# Substitutions in a nanobody modelled against a Methylacidiphilum TPR protein

The starting design was a 126-residue nanobody modelled against a TPR repeat-containing protein from Methylacidiphilum, possibly a single domain of it. All structures and binding effects here were computed rather than measured, and may be mistaken.

Target: MGFTFSMTLNEFMDIIEKNDSPPEFLSPPLQALFFEKKGNWERAHRIVQRYEDKDCCWVHAFLHRKEGDISNSRYWYARAGKEAGEDFEAEWRSIALSLLGR

Starting design: EVQLVESGGGLVQAGDSLRLSCTASGRTLSSYITAWFRQAPGKEREFVSVIASLVGYTDYADSVRGRFSISADSAKNTVYLQMNSLKPEDTAVYYCAVVVNRVTVTVDDFNPYAHWGQGTQVTVSS

With residues numbered sequentially along each chain, CDR3 ran beside the target's N-terminal strand, making backbone hydrogen bonds to target Phe5 and Met7. CDR1 and the start of CDR3 met the target loop at Pro23 to Phe25, while CDR2 reached target Phe3, Phe5, Glu11 and Ile15. Each trial altered the best design so far, the parent sequence, and was compared with it.

Trial 1. V105F, in CDR3, gave a better predicted binder and was carried forward. Valine had rested against target Phe3, whereas phenylalanine met target Phe5 and kept the backbone bond to it. Binder Val107 gained a backbone bond to target Phe3. Aromatic contact and longer strand pairing probably outweighed the contacts lost elsewhere.

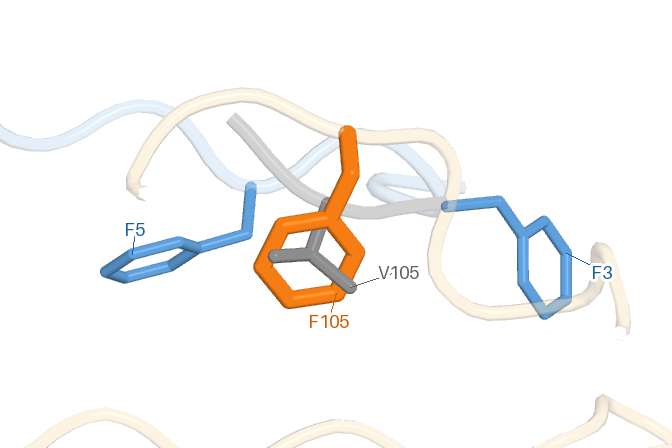
V105F beside target Phe3 and Phe5, with the old side chain gray, the new one orange and target residues blue. In every panel, a dashed line is a polar contact in that particular model; the text follows the consensus of the predictions, so the two can differ.

Trial 2. Y32N (CDR1) with Y57W (CDR2) was expected to hurt and was dropped. Binder Asn32 hydrogen-bonded to target Glu24, which tyrosine had lain against, and Trp57 retained contact with target Phe5. However, binder Ser31 lost its backbone bonds to target Glu24 and Phe25, perhaps costing more than the new bond supplied.

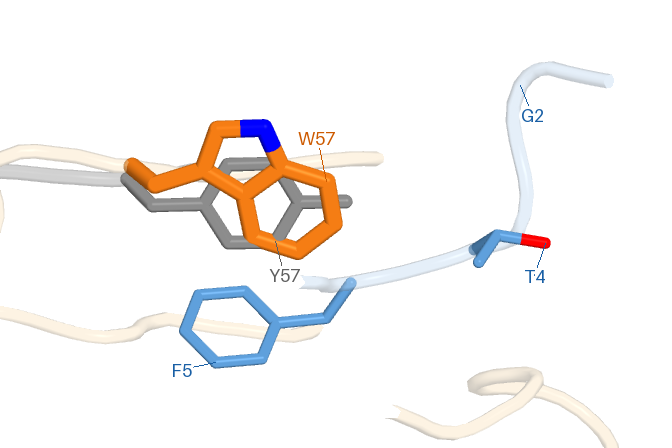
Y57W with target Gly2, Thr4 and Phe5.

Trial 3. With Y57F and V107P, computed binding went down, and the parent sequence stayed. Binder Phe57 still met target Phe5. Pro107, in CDR3, lost valine's contact with that ring and its backbone bond to target Phe3. Proline has no amide hydrogen to donate, so interrupted strand pairing was a plausible cause.

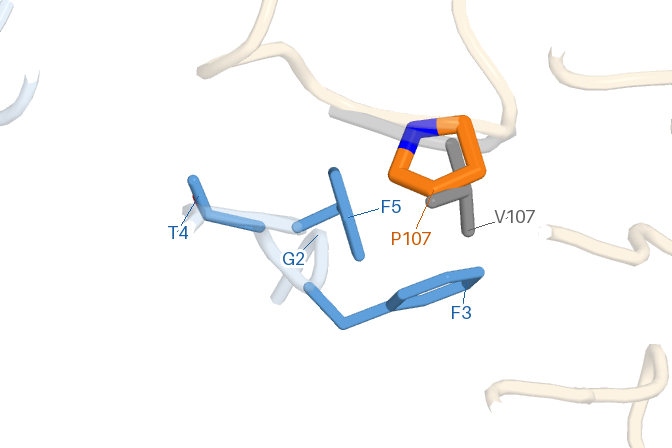
V107P with target Gly2 through Phe5.

Trial 4. S31E with Y57L was predicted to destabilize the complex greatly and was rejected. In CDR1, Glu31 lost serine's backbone bond to target Phe25 and brought a negative charge near target Glu24, probably causing repulsion. Binder Leu57 still reached target Phe5, though its share of the loss was unknown.

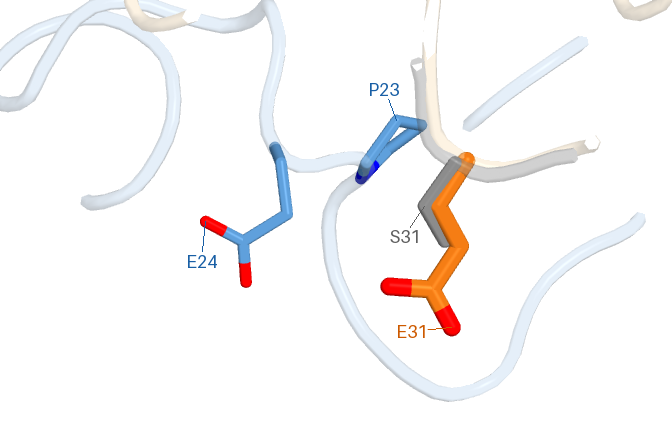
S31E with target Pro23 and Glu24.

Trial 5. R27H (CDR1) with V99A (CDR3) gave a poorer predicted binder and was not kept. Binder Arg27 had only grazed target Glu24 in this parent sequence, and histidine made no lasting contact. Position 99 brushed target Phe25 with either side chain. These marginal contacts did little to explain the decline.

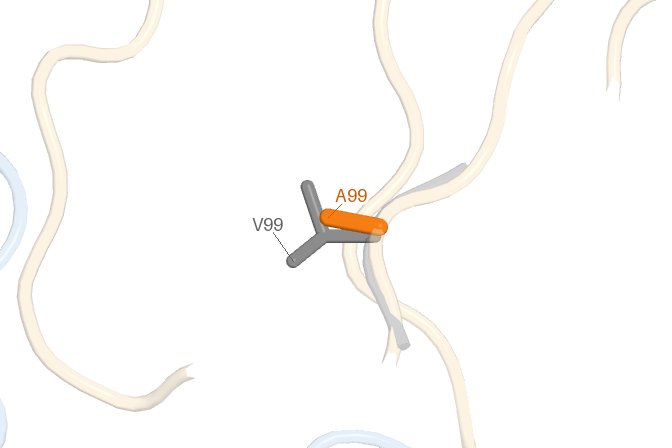
V99A, with no target residue close enough to be drawn.

Trial 6. R102K, in CDR3, left computed binding about unchanged and was not adopted. Both residues bonded to target Phe25 through the backbone, which may explain why one long, basic side chain could replace another.

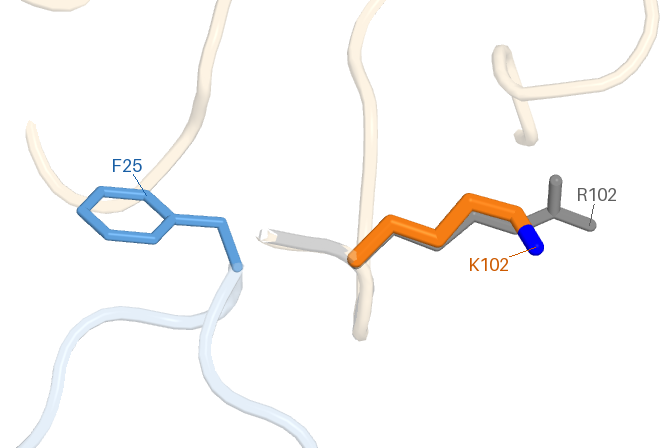
R102K with target Phe25.

Trial 7. V55N (CDR2) with V100K (CDR3) was expected to give a much weaker binder and was discarded. Binder Val55 had fitted against target Phe5, Glu11 and Ile15, but asparagine reached only Phe5. Position 100 remained at the fringe of target Glu24 and Phe25. A polar amide may have suited the largely hydrophobic site at 55 poorly.

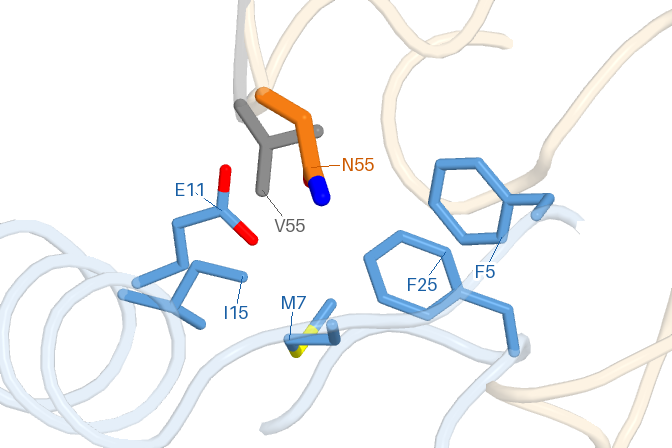
V55N with target Phe5, Met7, Glu11, Ile15 and Phe25.

Trial 8. Y57R with T104H was predicted to stabilize the complex, and both entered the parent sequence. Binder Arg57 kept tyrosine's contact with target Phe5, adding a salt bridge to target Glu11 and a hydrogen bond to the target Ser6 backbone. In CDR3, His104 preserved threonine's bond to target Ser6, lost one to target Leu100, and lay against target Gly101 and Arg102. Charge pairing offered a likely explanation, although this trial did not separate the substitutions.

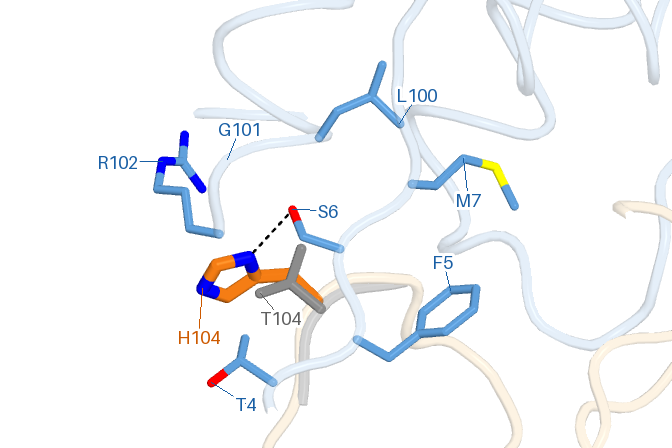
T104H with target Thr4 through Met7 and Leu100 through Arg102.

Trial 9. Computed binding went up with V100A and N101G, both in CDR3, and the pair was retained. Binder Ala100, like valine, scarcely reached the target. Gly101 gave up asparagine's contact with target Ser27 but bonded through its backbone to target Phe25 as well as Glu24. A closer main-chain fit may have helped, though neither substitution was tried alone.

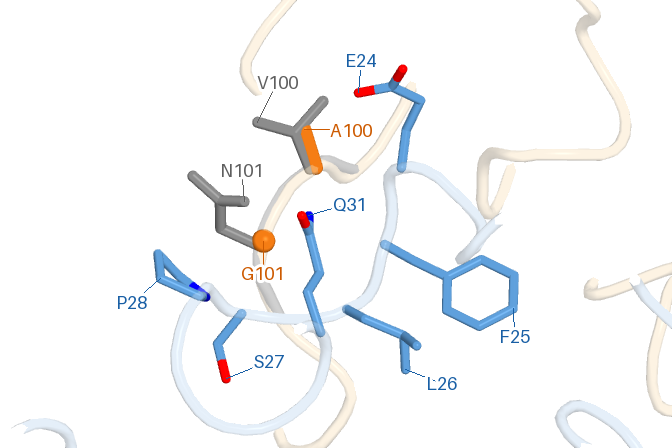
N101G and V100A with target Glu24 through Pro28 and Gln31.

Trial 10. L54I with R57L, both in CDR2, gave a far poorer predicted binder and was set aside. Binder Ile54 added target Ile15 to leucine's contacts. Leu57 met target Phe3 and Phe5 but lost the Glu11 salt bridge and Ser6 bond. Binder Val103 also lost its backbone bond to target Met7. The added hydrophobic contact apparently could not replace these polar links.

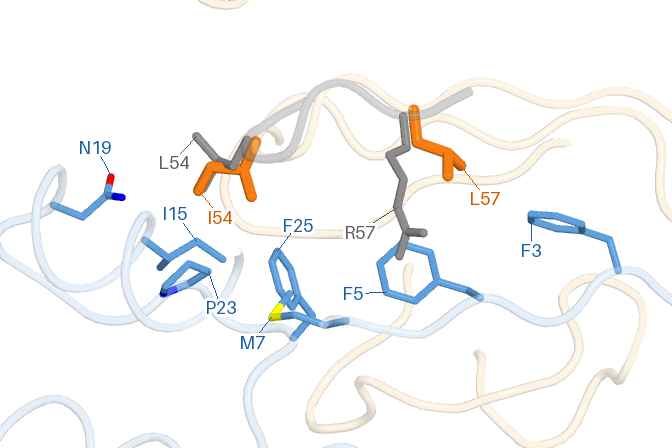
L54I and R57L with target residues including Phe3, Phe5, Ile15, Pro23 and Phe25.

Trial 11. R102T with F105V was expected to hurt considerably and was not kept. Binder Thr102 maintained the backbone bond to target Phe25, and Val105 touched target Phe3 and Phe5. Yet binder Gly101 and Val107 lost their backbone bonds to target Phe25 and Phe3, respectively. This agreed with the advantage of phenylalanine in trial 1, though threonine may also have contributed.

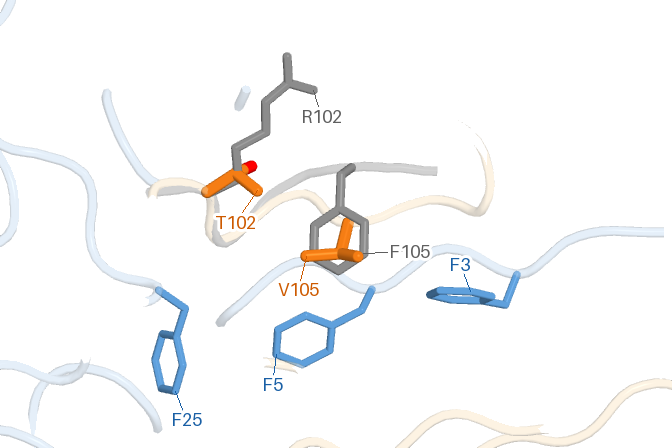
F105V and R102T with target Phe3, Phe5 and Phe25.

Trial 12. Computed binding went down sharply with I33F (CDR1) and V55N, so the parent sequence stood. Binder Phe33 met target Phe5 and Phe25, as isoleucine had. Asn55 lost target Ile15 and only skimmed Glu11. The resemblance to trial 7 suggested a need for a nonpolar residue at 55, although asparagine was never tested alone.

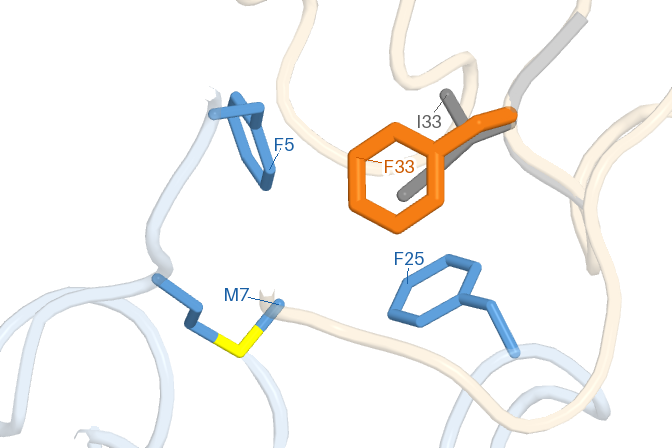
I33F with target Phe5, Met7 and Phe25.

Trial 13. S31D with G101Y was predicted to destabilize the complex severely and was dropped. Binder Asp31 lost all of serine's steady contacts, and Tyr101 traded backbone bonds to target Glu24 and Phe25 for contact with target Phe5 and Phe25. Binder Arg27 lost its salt bridge to target Glu24. As in trial 4, an acid near that glutamate may have been repelled.

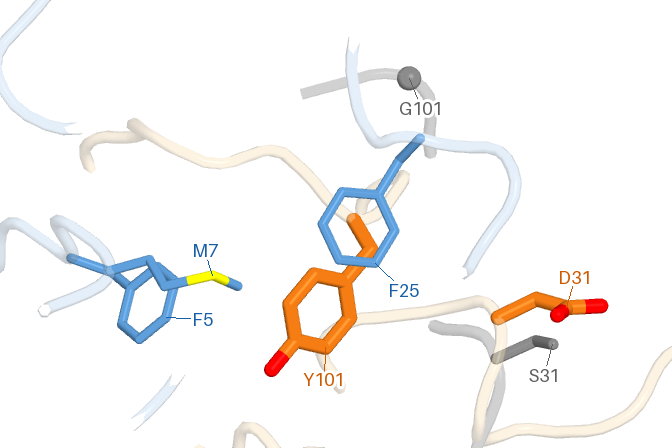
G101Y and S31D with target Phe5, Met7 and Phe25, the old binder laid onto the new pose.

Trial 14. D108F, in CDR3, gave an about equal predicted binder and was not adopted. Aspartate's hydrogen bond to the target Gly2 backbone gave way to contact with target Phe3, apparently an even exchange.

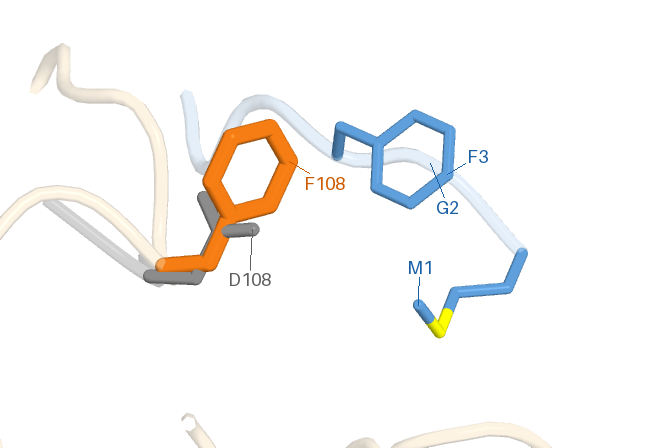
D108F with target Met1, Gly2 and Phe3.

Trial 15. G101R with D108Y was expected neither to help nor to hurt appreciably, leaving the parent sequence in place. Binder Arg101 kept glycine's backbone bonds and also reached target Pro28, while Tyr108 exchanged the target Gly2 bond for contact with Phe3. Position 101 thus seemed to tolerate bulk when its backbone bonds survived.

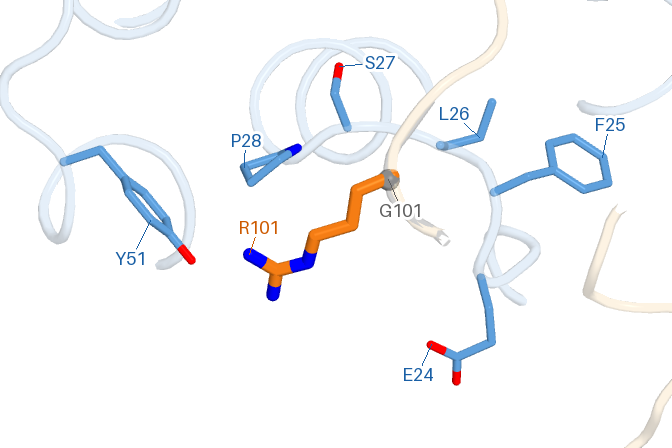
G101R with target Glu24 through Pro28 and Tyr51.

Trial 16. G101R with R102G was expected to give a much weaker binder and was rejected. Binder Arg101 now lay along target Phe25 to Pro28 without its backbone bonds. Gly102 still bonded to target Phe25, but binder Ser31 no longer did. Since arginine at 101 was tolerated in trial 15, glycine at 102 may have loosened the loop.

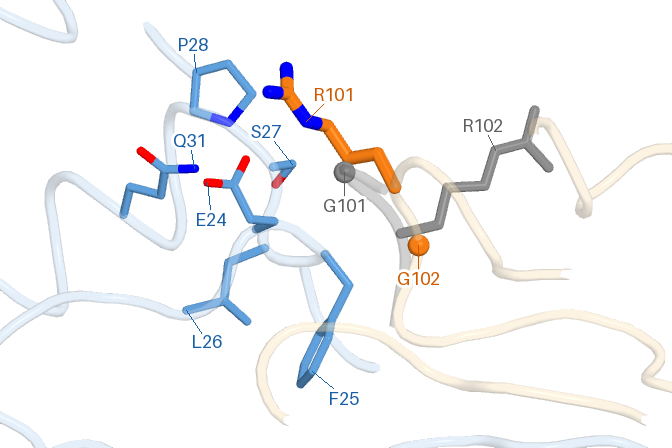
G101R and R102G with target Glu24 through Pro28 and Gln31.

Trial 17. R57G gave a poorer predicted binder and was discarded. Glycine lost arginine's contacts with target Phe5, Ser6 and Glu11, and binder His104 lost its bond to target Ser6. This single substitution showed that the arginine side chain contributed to predicted binding.

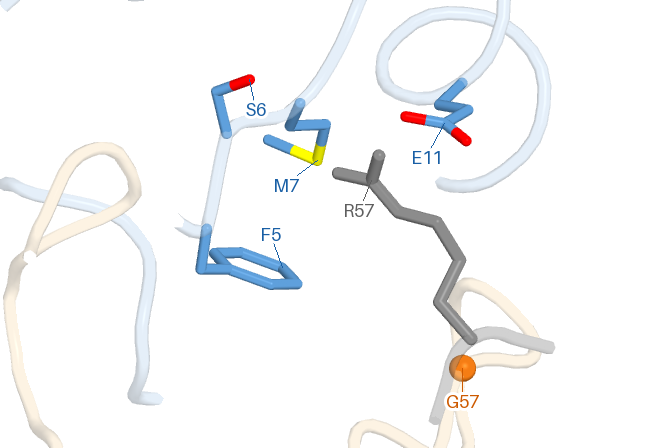
R57G with target Phe5, Ser6, Met7 and Glu11.

The best design came from trial 9 and carried Y57R, V100A, N101G, T104H and V105F. It was a far better predicted binder than the starting design, with a confidently modelled interface.

Final design: EVQLVESGGGLVQAGDSLRLSCTASGRTLSSYITAWFRQAPGKEREFVSVIASLVGRTDYADSVRGRFSISADSAKNTVYLQMNSLKPEDTAVYYCAVVAGRVHFTVDDFNPYAHWGQGTQVTVSS

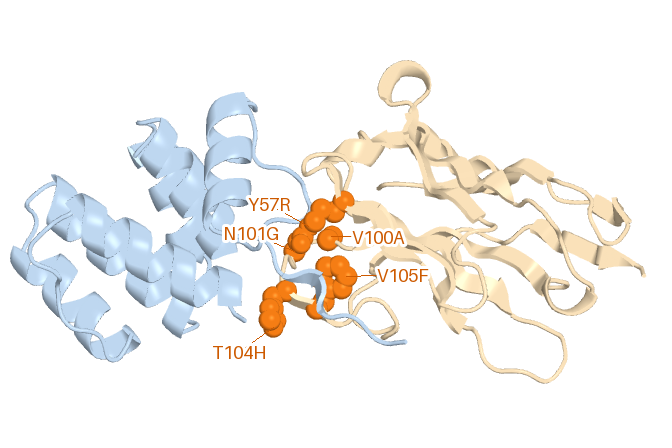
The final complex, with the target pale blue, the binder pale orange and side chains differing from the start as orange spheres.

Overall, the predictions favored a CDR3 whose backbone paired with target Phe3, Phe5 and Met7 through binder positions 107, 105 and 103, and with target Glu24 and Phe25 through 101 and 102. They favored an aromatic ring at binder 105 against target Phe5, arginine at 57 opposite target Glu11, and nonpolar valine at 55 beside target Ile15. Small, neutral serine suited binder 31, and a long, basic residue suited 102. His104, Ala100 and Gly101 were favored only within pairs, while 108 accepted acidic or aromatic residues. The choices to avoid, all inferred from paired substitutions, were acids at binder 31, asparagine at 55, leucine at 57, threonine or glycine at 102, and proline at 107.